# A Nanobody on Cas2, Loop by Loop

Our target is the CRISPR-associated endonuclease Cas2 from Gluconobacter.

Target sequence: MTSWIVSYDLRNAEGSQDYQPLWDYLKAHGAHRVQKSLWFLASPLSAKDLTKMLQSLIHPKDRILVAELVTNSWWVNAMPGTNDWVKANPPSR

Starting nanobody, numbered sequentially along the chain, as is the target: EVQLQASGGGLVQAGGSLRLSCAASGSFLGLLIMAWYRQSPGKERELVAKSQSRFLEYADSVKGRFTISNDAAKNTVDLQMNSLKPEDTAVYYCNALVLVRRGGRLVTAEVWGQGTQVTVSS

Backbone model:
């Protein structure tokens, strides 16, 4: 299991039914929303395969980025529960 | 291993219709994207239609004439081709991005079906 940072730009509004598959996936896999368009997600997938998986749930022209969350990471005013999530899903390196 | 089986090609008069079907079989955890491509002699293979999540995408040259649809329960994707033109003559290929387990790892893989010939006579 690796802890990932997931960030996106969606062309439709987030309340759109079109993105319900993305929200369902993120919730089913215990993802935590850190900022409006940025989540932490633990997954056994590689960065490439996780990106392809998540990209398959959004519009073909939407933007998505996946990067490894490492111990040398810092945030200010993240959404509540971020520190607890990282304790439960610590970076590997 | 995952296999894609395409069917429904053939010879048809201009203005006619054909329905292509692609069925996925084998060992996979999910079908992530399903699409149809085509290749005419002397040209590059081009995307015709793609079904990705709740979004459908079409090549400009087929908009309004072709319709992609999927059936998740049957693991199939169909291409309804109406108002066919001679320039639609091509080998049509089914394509999928699948989620599979290989060697204990969960990975994505691109899979291609065998081509099916569509010939539109004037």
């Amino acid at each position: 299991m690796t802890s990932w940072i997931v960030s996106y730009d969606l062309r439709n509004a987030e309340g759109s039914q079109d993105y319900q598959p993305l929200w369902d996936y993120l919730k089913a896999h215990g993802a935590h929303r850190v900022q409006k368009s940025l989540w932490f997600l633990a997954s056994p997938l590689s960065a490439k395969d996780l990106t392809k998986m998540l990209q398959s749930l959004i519009h073909p022209k939407d933007r998505i980025l996946v990067a490894e969350l490492v111990t040398n990471s810092w945030w200010v005013n993240a959404m509540p529960g971020t520190n607890d999530w990282v304790k439960a899903n610590p970076p590997s390196r | 291993e995952v296999q894609l089986q395409a069917s429904g090609g053939g010879l048809v008069q201009a203005g006619g219709s054909l329905r292509l079907s692609c069925a996925a079989s084998g060992s996979f955890l999910g079908l992530l994207i399903m699409a149809w491509y085509r290749q005419s002699p002397g040209k590059e293979r081009e995307l015709v239609a793609k079904s990705q999540s709740r979004f459908l995408e079409y090549a400009d040259s087929v908009k309004g004439r072709f319709t992609i649809s999927n059936d998740a329960a049957k693991n199939t994707v169909d291409l309804q081709m109406n108002s066919l033109k001679p320039e639609d003559t091509a080998v049509y290929y089914c394509n999928a991005l699948v989620l599979v387990r290989r060697g204990g790892r969960l990975v994505t893989a691109e899979v291609w079906g065998q081509g099916t010939q569509v010939t539109v006579s004037s």

Every structure here, and every verdict on whether a replacement helps or hurts, comes from computation, not from a laboratory measurement.

## The second loop and the end of the third

Round one makes three replacements: phenylalanine 55 to tyrosine in the second binding loop, and valine 107 to alanine and threonine 108 to isoleucine in the third. Together they are predicted to impair binding severely, so the starting design remains the reference. There, Phe55 packs against the target's Asp18, Tyr19, Ile58, His59 and Pro60, Thr108 hydrogen-bonds to Asp49, and Val107 makes only slight contact. The variant's placement is too uncertain to say which change does the damage.

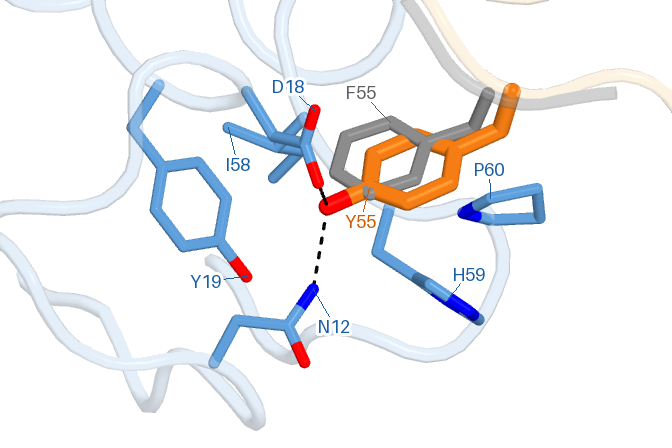
Close-up of phenylalanine 55 to tyrosine, with the old side chain in gray, the new one in orange and target residues including Asp18, Tyr19, His59 and Pro60 in blue. Only one of the repeated predictions is pictured each time, with dashes for its possible hydrogen bonds; the text counts only contacts that most of the models share.

Next, two neighbors in the second loop: serine 53 to proline and phenylalanine 55 to tryptophan. The pair is predicted to bind worse, and the reference stands. Ser53 had hydrogen-bonded to the target's Ser56 and Leu57; Pro53 only grazes them. Trp55 keeps all of phenylalanine's packing and adds a hydrogen bond to the backbone of Ile58. With contacts both lost and gained, they don't settle why the balance falls this way.

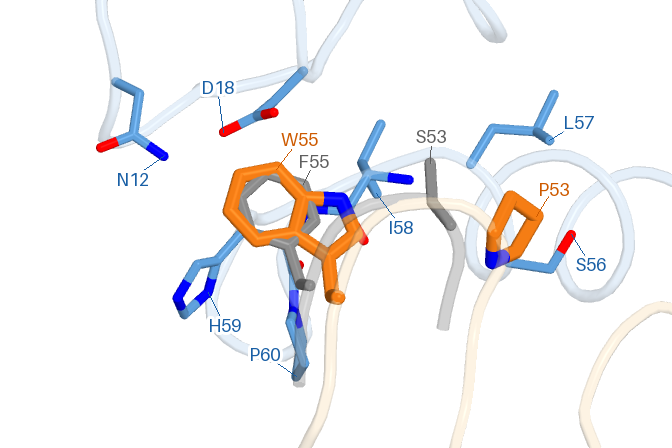
Close-up of phenylalanine 55 to tryptophan and serine 53 to proline, with the target's Asp18, Ser56, Leu57, Ile58, His59 and Pro60.

Round three pairs serine 53 to proline with threonine 108 to valine. Predicted affinity increases, and this design becomes the new reference. Proline again gives up serine's hydrogen bonds, while the binder's Gln52 gains one to the backbone of Ser56. Val108 loses threonine's side-chain hydrogen bond to Asp49 but keeps the one from its own backbone, and still packs on Asp49 and Lys52. Perhaps a small nonpolar side chain is enough here, though the two replacements are not separated.

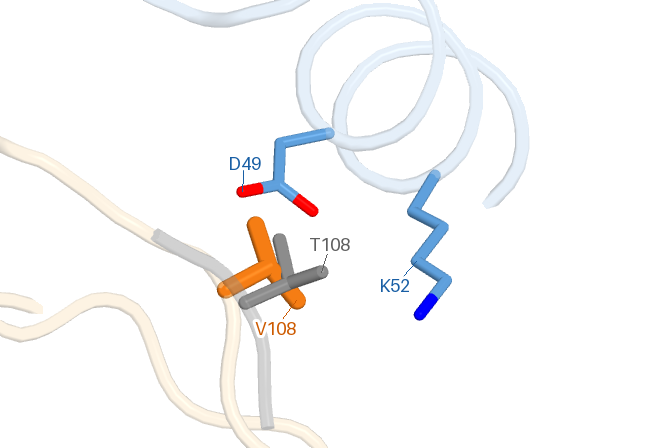
Close-up of threonine 108 to valine, with the target's Asp49 and Lys52.

## From the first loop into the second

Now glycine 30 to arginine, in the first loop, joins phenylalanine 55 to tryptophan. The combination is predicted to be strongly deleterious; the round-three design stays the reference. Gly30 has no steady contact with the target, whereas Phe55 has its broad patch. Arginine brings both bulk and charge to a spot that had neither, which may be disruptive, but the pose is too unsure to confirm it.

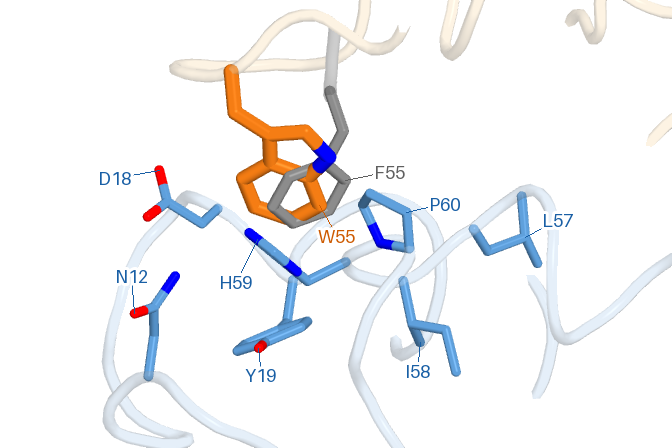
Close-up of phenylalanine 55 to tryptophan, with the target's Asp18, Tyr19, Ile58, His59 and Pro60.

Round five changes isoleucine 33 to valine in the first loop, and glutamine 52 to asparagine and arginine 54 to tryptophan in the second. Binding is predicted to be far worse, and the reference is unchanged. Ile33 packs on the target's Ser56. The side chain of Gln52 hydrogen-bonds to the backbones of Gln55, Ser56 and Ile58, and that of Arg54 to the backbone of Gln17. Asparagine is shorter and tryptophan uncharged, so those bonds may suffer, but no reliable new contacts show it.

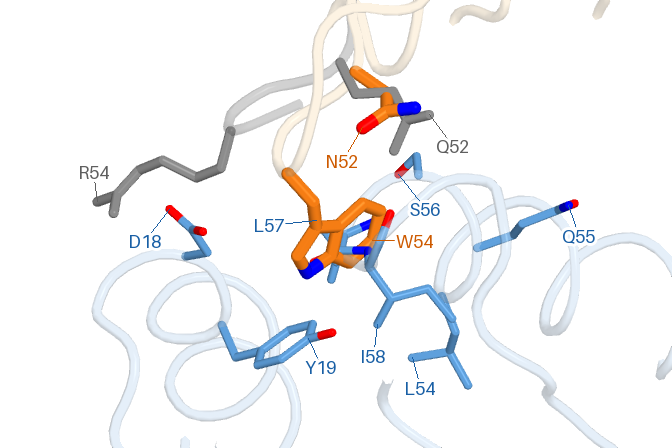
Close-up of arginine 54 to tryptophan and glutamine 52 to asparagine, laid onto the earlier design's pose, with target residues including Asp18, Gln55, Ser56 and Ile58.

Phenylalanine 55 to tryptophan returns, this time with glutamate 57 to threonine, also in the second loop. The pair is predicted to improve binding and becomes the new reference. Trp55 keeps its predecessor's packing and gains a hydrogen bond to the backbone of Ile58. Thr57 makes less contact with Pro60 than Glu57 did, and the binder's Leu106 now reaches Pro44. Tryptophan's larger aromatic surface plausibly helps, but its earlier setbacks suggest that its partners matter.

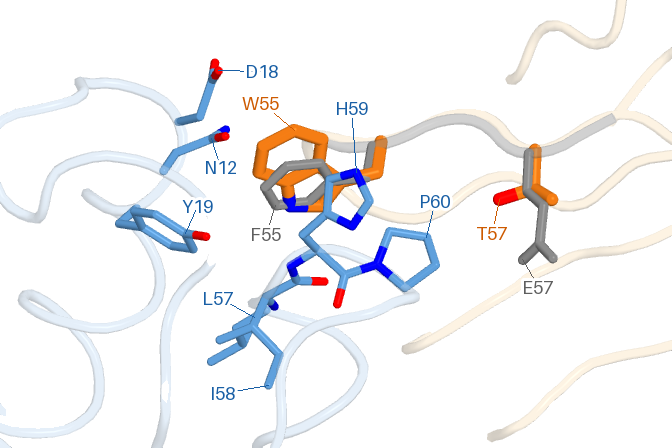
Close-up of phenylalanine 55 to tryptophan and glutamate 57 to threonine, with the target's Asp18, Tyr19, Ile58, His59 and Pro60.

## Into the third loop

Three neighbors in the third loop change at once: leucine 99 to glutamate, valine 100 to leucine and arginine 101 to tyrosine. The trio is predicted to be beneficial, and we carry it forward as the reference. Leu99 had merely brushed the target's Leu45; Glu99 packs on Met53. Positions 100 and 101 touch nothing steadily before or after. Elsewhere, Leu97 packs on Lys52 and Val108 adds Leu45. The added contacts may account for the gain, but they can't be assigned to any one replacement.

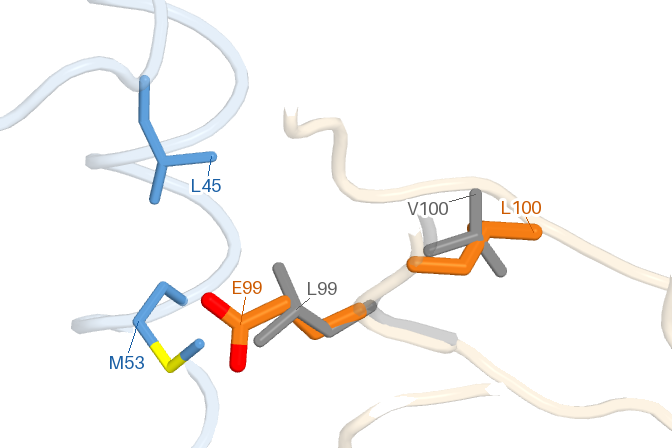
Close-up of leucine 99 to glutamate and valine 100 to leucine, with the target's Leu45 and Met53.

What about leucine 32 to phenylalanine in the first loop, with leucine 97 to isoleucine in the third? Predicted affinity drops sharply, so the reference holds. Phe32 packs on Met53 just as Leu32 did, but Ile97 loses leucine's contact with Lys52. Isoleucine is equally greasy but differently shaped, so a poorer fit at 97 is one possible reason. Phenylalanine's extra bulk isn't cleared either.

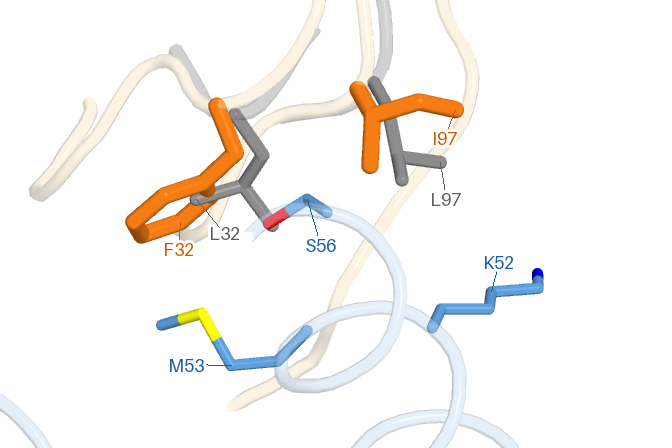
Close-up of leucine 32 to phenylalanine and leucine 97 to isoleucine, with the target's Lys52, Met53 and Ser56.

Round nine replaces glutamine 52 with histidine, tryptophan 55 with isoleucine, and valine 108 with tryptophan. The result is predicted to be far worse than the reference, which we keep. These positions supply hydrogen bonds to the target's backbone, the broad aromatic patch, and packing on Leu45, Asp49 and Lys52. Isoleucine lacks tryptophan's aromatic surface, and that may contribute, but the new pose can't be trusted in detail.

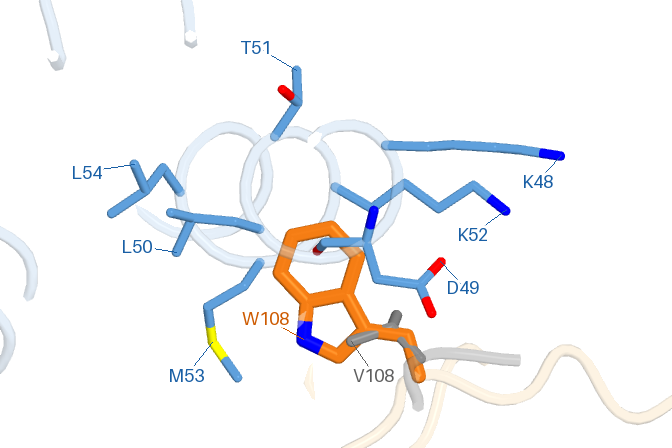
Close-up of valine 108 to tryptophan, laid onto the earlier design's pose, with target residues including Asp49, Lys52 and Met53.

## Between the second and third loops

Here proline 53 goes back to serine, and glutamate 99 to leucine. The double reversal is predicted to impair binding, and the reference survives. Ser53 recovers its hydrogen bonds to Ser56 and Leu57, yet that doesn't rescue the design. Leu99 has only a weak touch on Met53, Arg54 no longer packs on Pro21, and Leu97 leaves Lys52. Those losses may outweigh the recovered bonds, though neither reversal is tested alone.

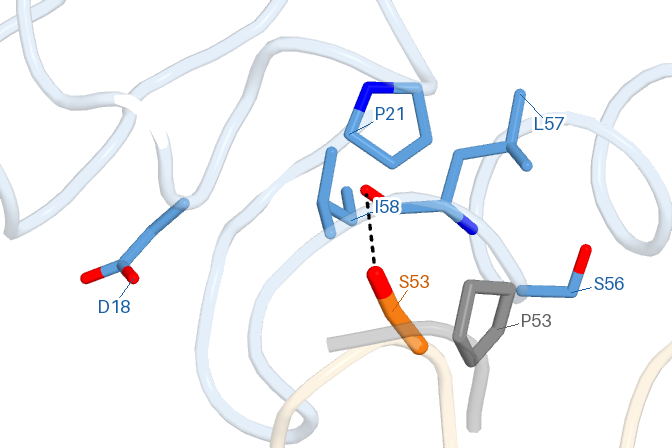
Close-up of proline 53 to serine, with the target's Asp18, Pro21, Ser56, Leu57 and Ile58.

Threonine 57 to proline now accompanies leucine 97 to isoleucine. Predicted binding is much weaker, and the reference stays put. Pro57 actually packs more fully on the target's Pro60 than Thr57 does. Against that, Ile97 again loses Lys52, and Gln52 loses its hydrogen bond to Ser56. A poorer fit of isoleucine at 97 would suit both rounds that include it, but each has a second suspect.

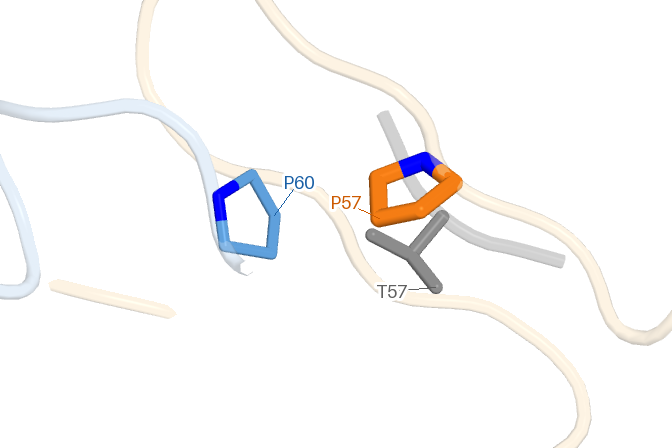
Close-up of threonine 57 to proline, with the target's Pro60.

The next pair is threonine 57 to valine and valine 108 to lysine. It is predicted to be highly deleterious, leaving the reference in place. Val108 sits against Leu45, Asp49 and Lys52. A second lysine beside Lys52 could be repelled, although Asp49 might attract it; without a dependable pose, that stays a guess.

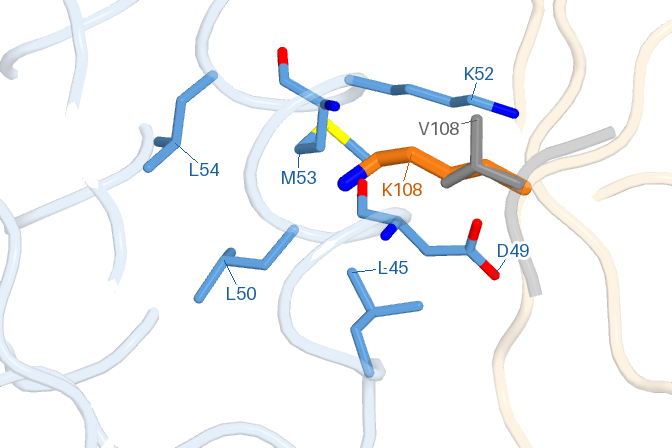
Close-up of valine 108 to lysine, laid onto the earlier design's pose, with target residues including Leu45, Asp49, Lys52 and Met53.

Threonine 57 to valine appears again, now beside leucine 106 to glycine in the third loop. Binding is predicted to suffer badly, and we keep the reference. Leu106 packs on the target's Pro44 and Leu45. Glycine has no side chain to cover them, a likely cost, even though the variant's own contacts are unclear and valine 57 may share the blame.

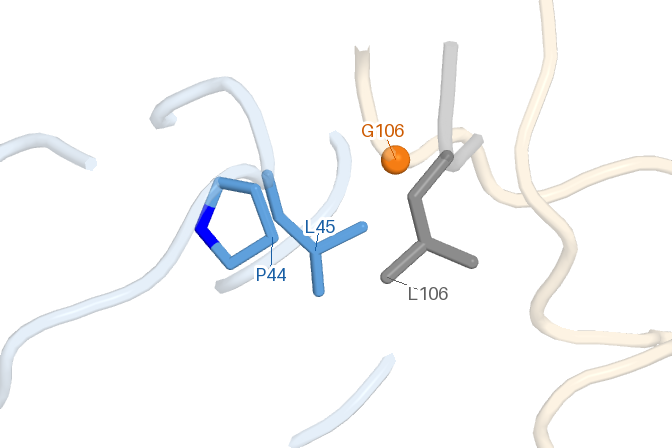
Close-up of leucine 106 to glycine, with the target's Pro44 and Leu45.

Two tyrosines follow: tryptophan 55 to tyrosine and threonine 57 to tyrosine. Together they are predicted to bind far worse, so nothing moves forward. Tyr55 holds on to His59 and Pro60 but lets go of Asp18, Tyr19 and Ile58. Tyr57 finds no steady contact, and Gln52 loses its bond to Gln55. Tyrosine's smaller ring system probably covers less of the patch.

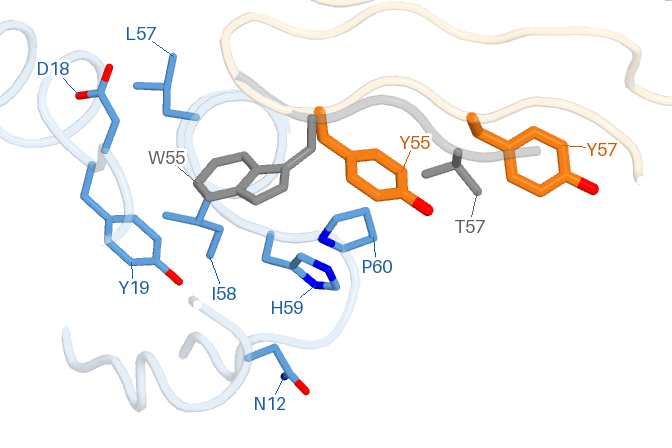
Close-up of tryptophan 55 to tyrosine and threonine 57 to tyrosine, with the target's Asp18, Tyr19, Ile58, His59 and Pro60.

## Around all three loops

Isoleucine 33 to phenylalanine, leucine 106 to phenylalanine and valine 107 to tryptophan make a bulky trio. Predicted affinity decreases greatly; the reference is retained. Phe33 loses Ser56, Phe106 keeps Pro44 but loses Leu45, and Trp107 touches its surroundings as lightly as valine did. The added size may simply fit poorly, at one position or several.

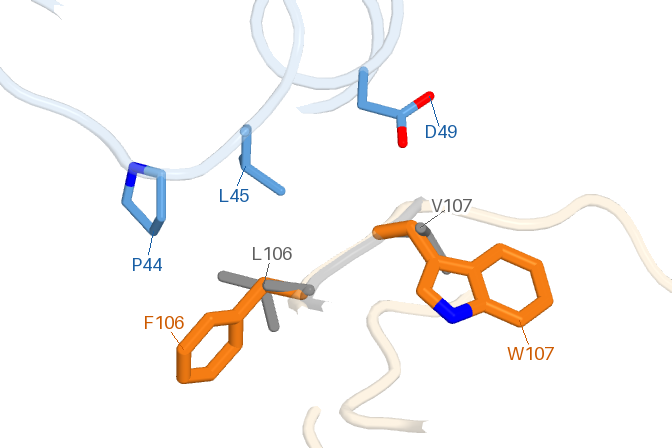
Close-up of leucine 106 to phenylalanine and valine 107 to tryptophan, with the target's Pro44, Leu45 and Asp49.

Leucine 32 to phenylalanine is back, with leucine 106 to glutamate. This, too, is predicted to be severely deleterious, and the reference remains. Phe32 still packs on Met53. Glu106 stays on Pro44 but loses Leu45, and a charged side chain is a poor match for such a greasy spot, which may explain part of the drop.

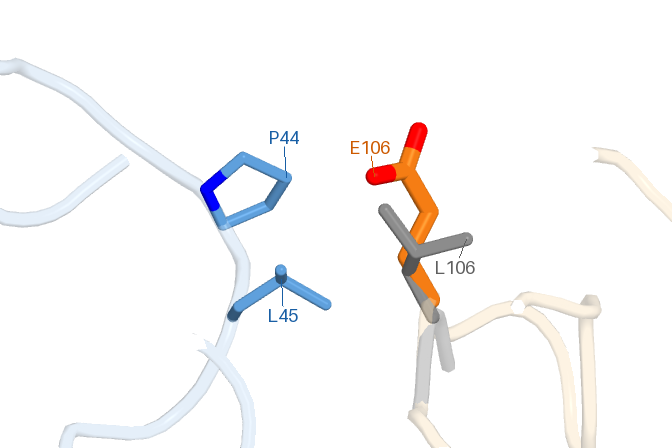
Close-up of leucine 106 to glutamate, with the target's Pro44 and Leu45.

Arginine 54 to histidine and valine 108 to histidine come next. The pair is predicted to bind far worse than the reference, which is not displaced. Arg54 bonds to Gln17 and packs on Asp18 and Pro21; histidine is shorter and less reliably charged, so it may not replace those contacts. The uncertain pose leaves the share of each histidine open.

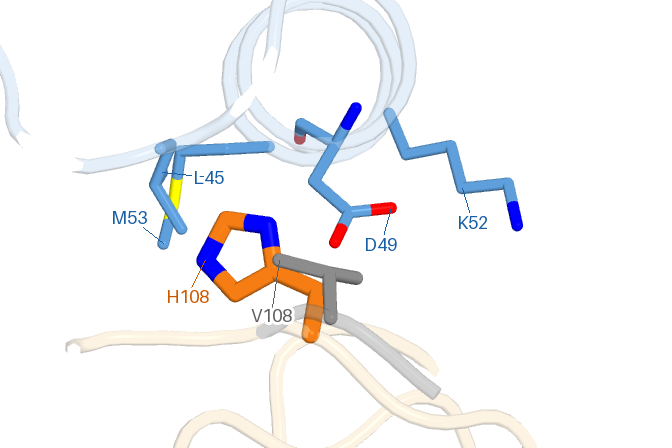
Close-up of valine 108 to histidine, laid onto the earlier design's pose, with the target's Leu45, Asp49, Lys52 and Met53.

## The best design

The overall best is the design from round seven, predicted to bind far better than the starting nanobody.

Best sequence: EVQLQASGGGLVQAGGSLRLSCAASGSFLGLLIMAWYRQSPGKERELVAKSQPRWLTYADSVKGRFTISNDAAKNTVDLQMNSLKPEDTAVYYCNALVELYRGGRLVVAEVWGQGTQVTVSS

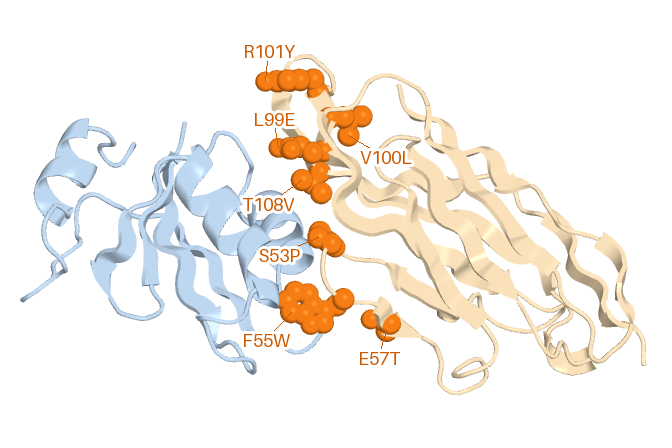
The whole final complex, with the target in pale blue, the binder in pale orange, and the side chains that differ from the start as orange spheres.

## What this Cas2 surface wants from a binder

In the second loop, the predictions favor a broad aromatic at 55, lying over Asp18, Tyr19, Ile58, His59 and Pro60. Tryptophan serves best, but only in the right company; tyrosine and isoleucine appear only in failing combinations. Beside it, they favor keeping Gln52, a long, neutral, polar side chain that bonds to the target's backbone, and Arg54, which reaches Gln17, Asp18 and Pro21. Proline at 53 and threonine at 57 belong to the best design, though neither is proven alone.

In the third loop, position 108 favors compact, nonpolar valine near Leu45, Asp49 and Lys52. Isoleucine, tryptophan, lysine and histidine all sit in much weaker designs. Leucine suits 106, over Pro44 and Leu45, where glycine, phenylalanine and glutamate fare badly. Leucine also looks preferable to isoleucine at 97, and glutamate at 99 sits well on Met53.

In the first loop, Leu32 and Ile33 are best left alone: each alternative tried belongs to a much weaker design, even when phenylalanine 32 keeps its contact.

What the predictions advise against, then, is trimming the aromatic at 55, putting charge at 106 or 108, and adding bulk at 108. Because every round combines replacements, these are preferences to test one at a time, not settled rules.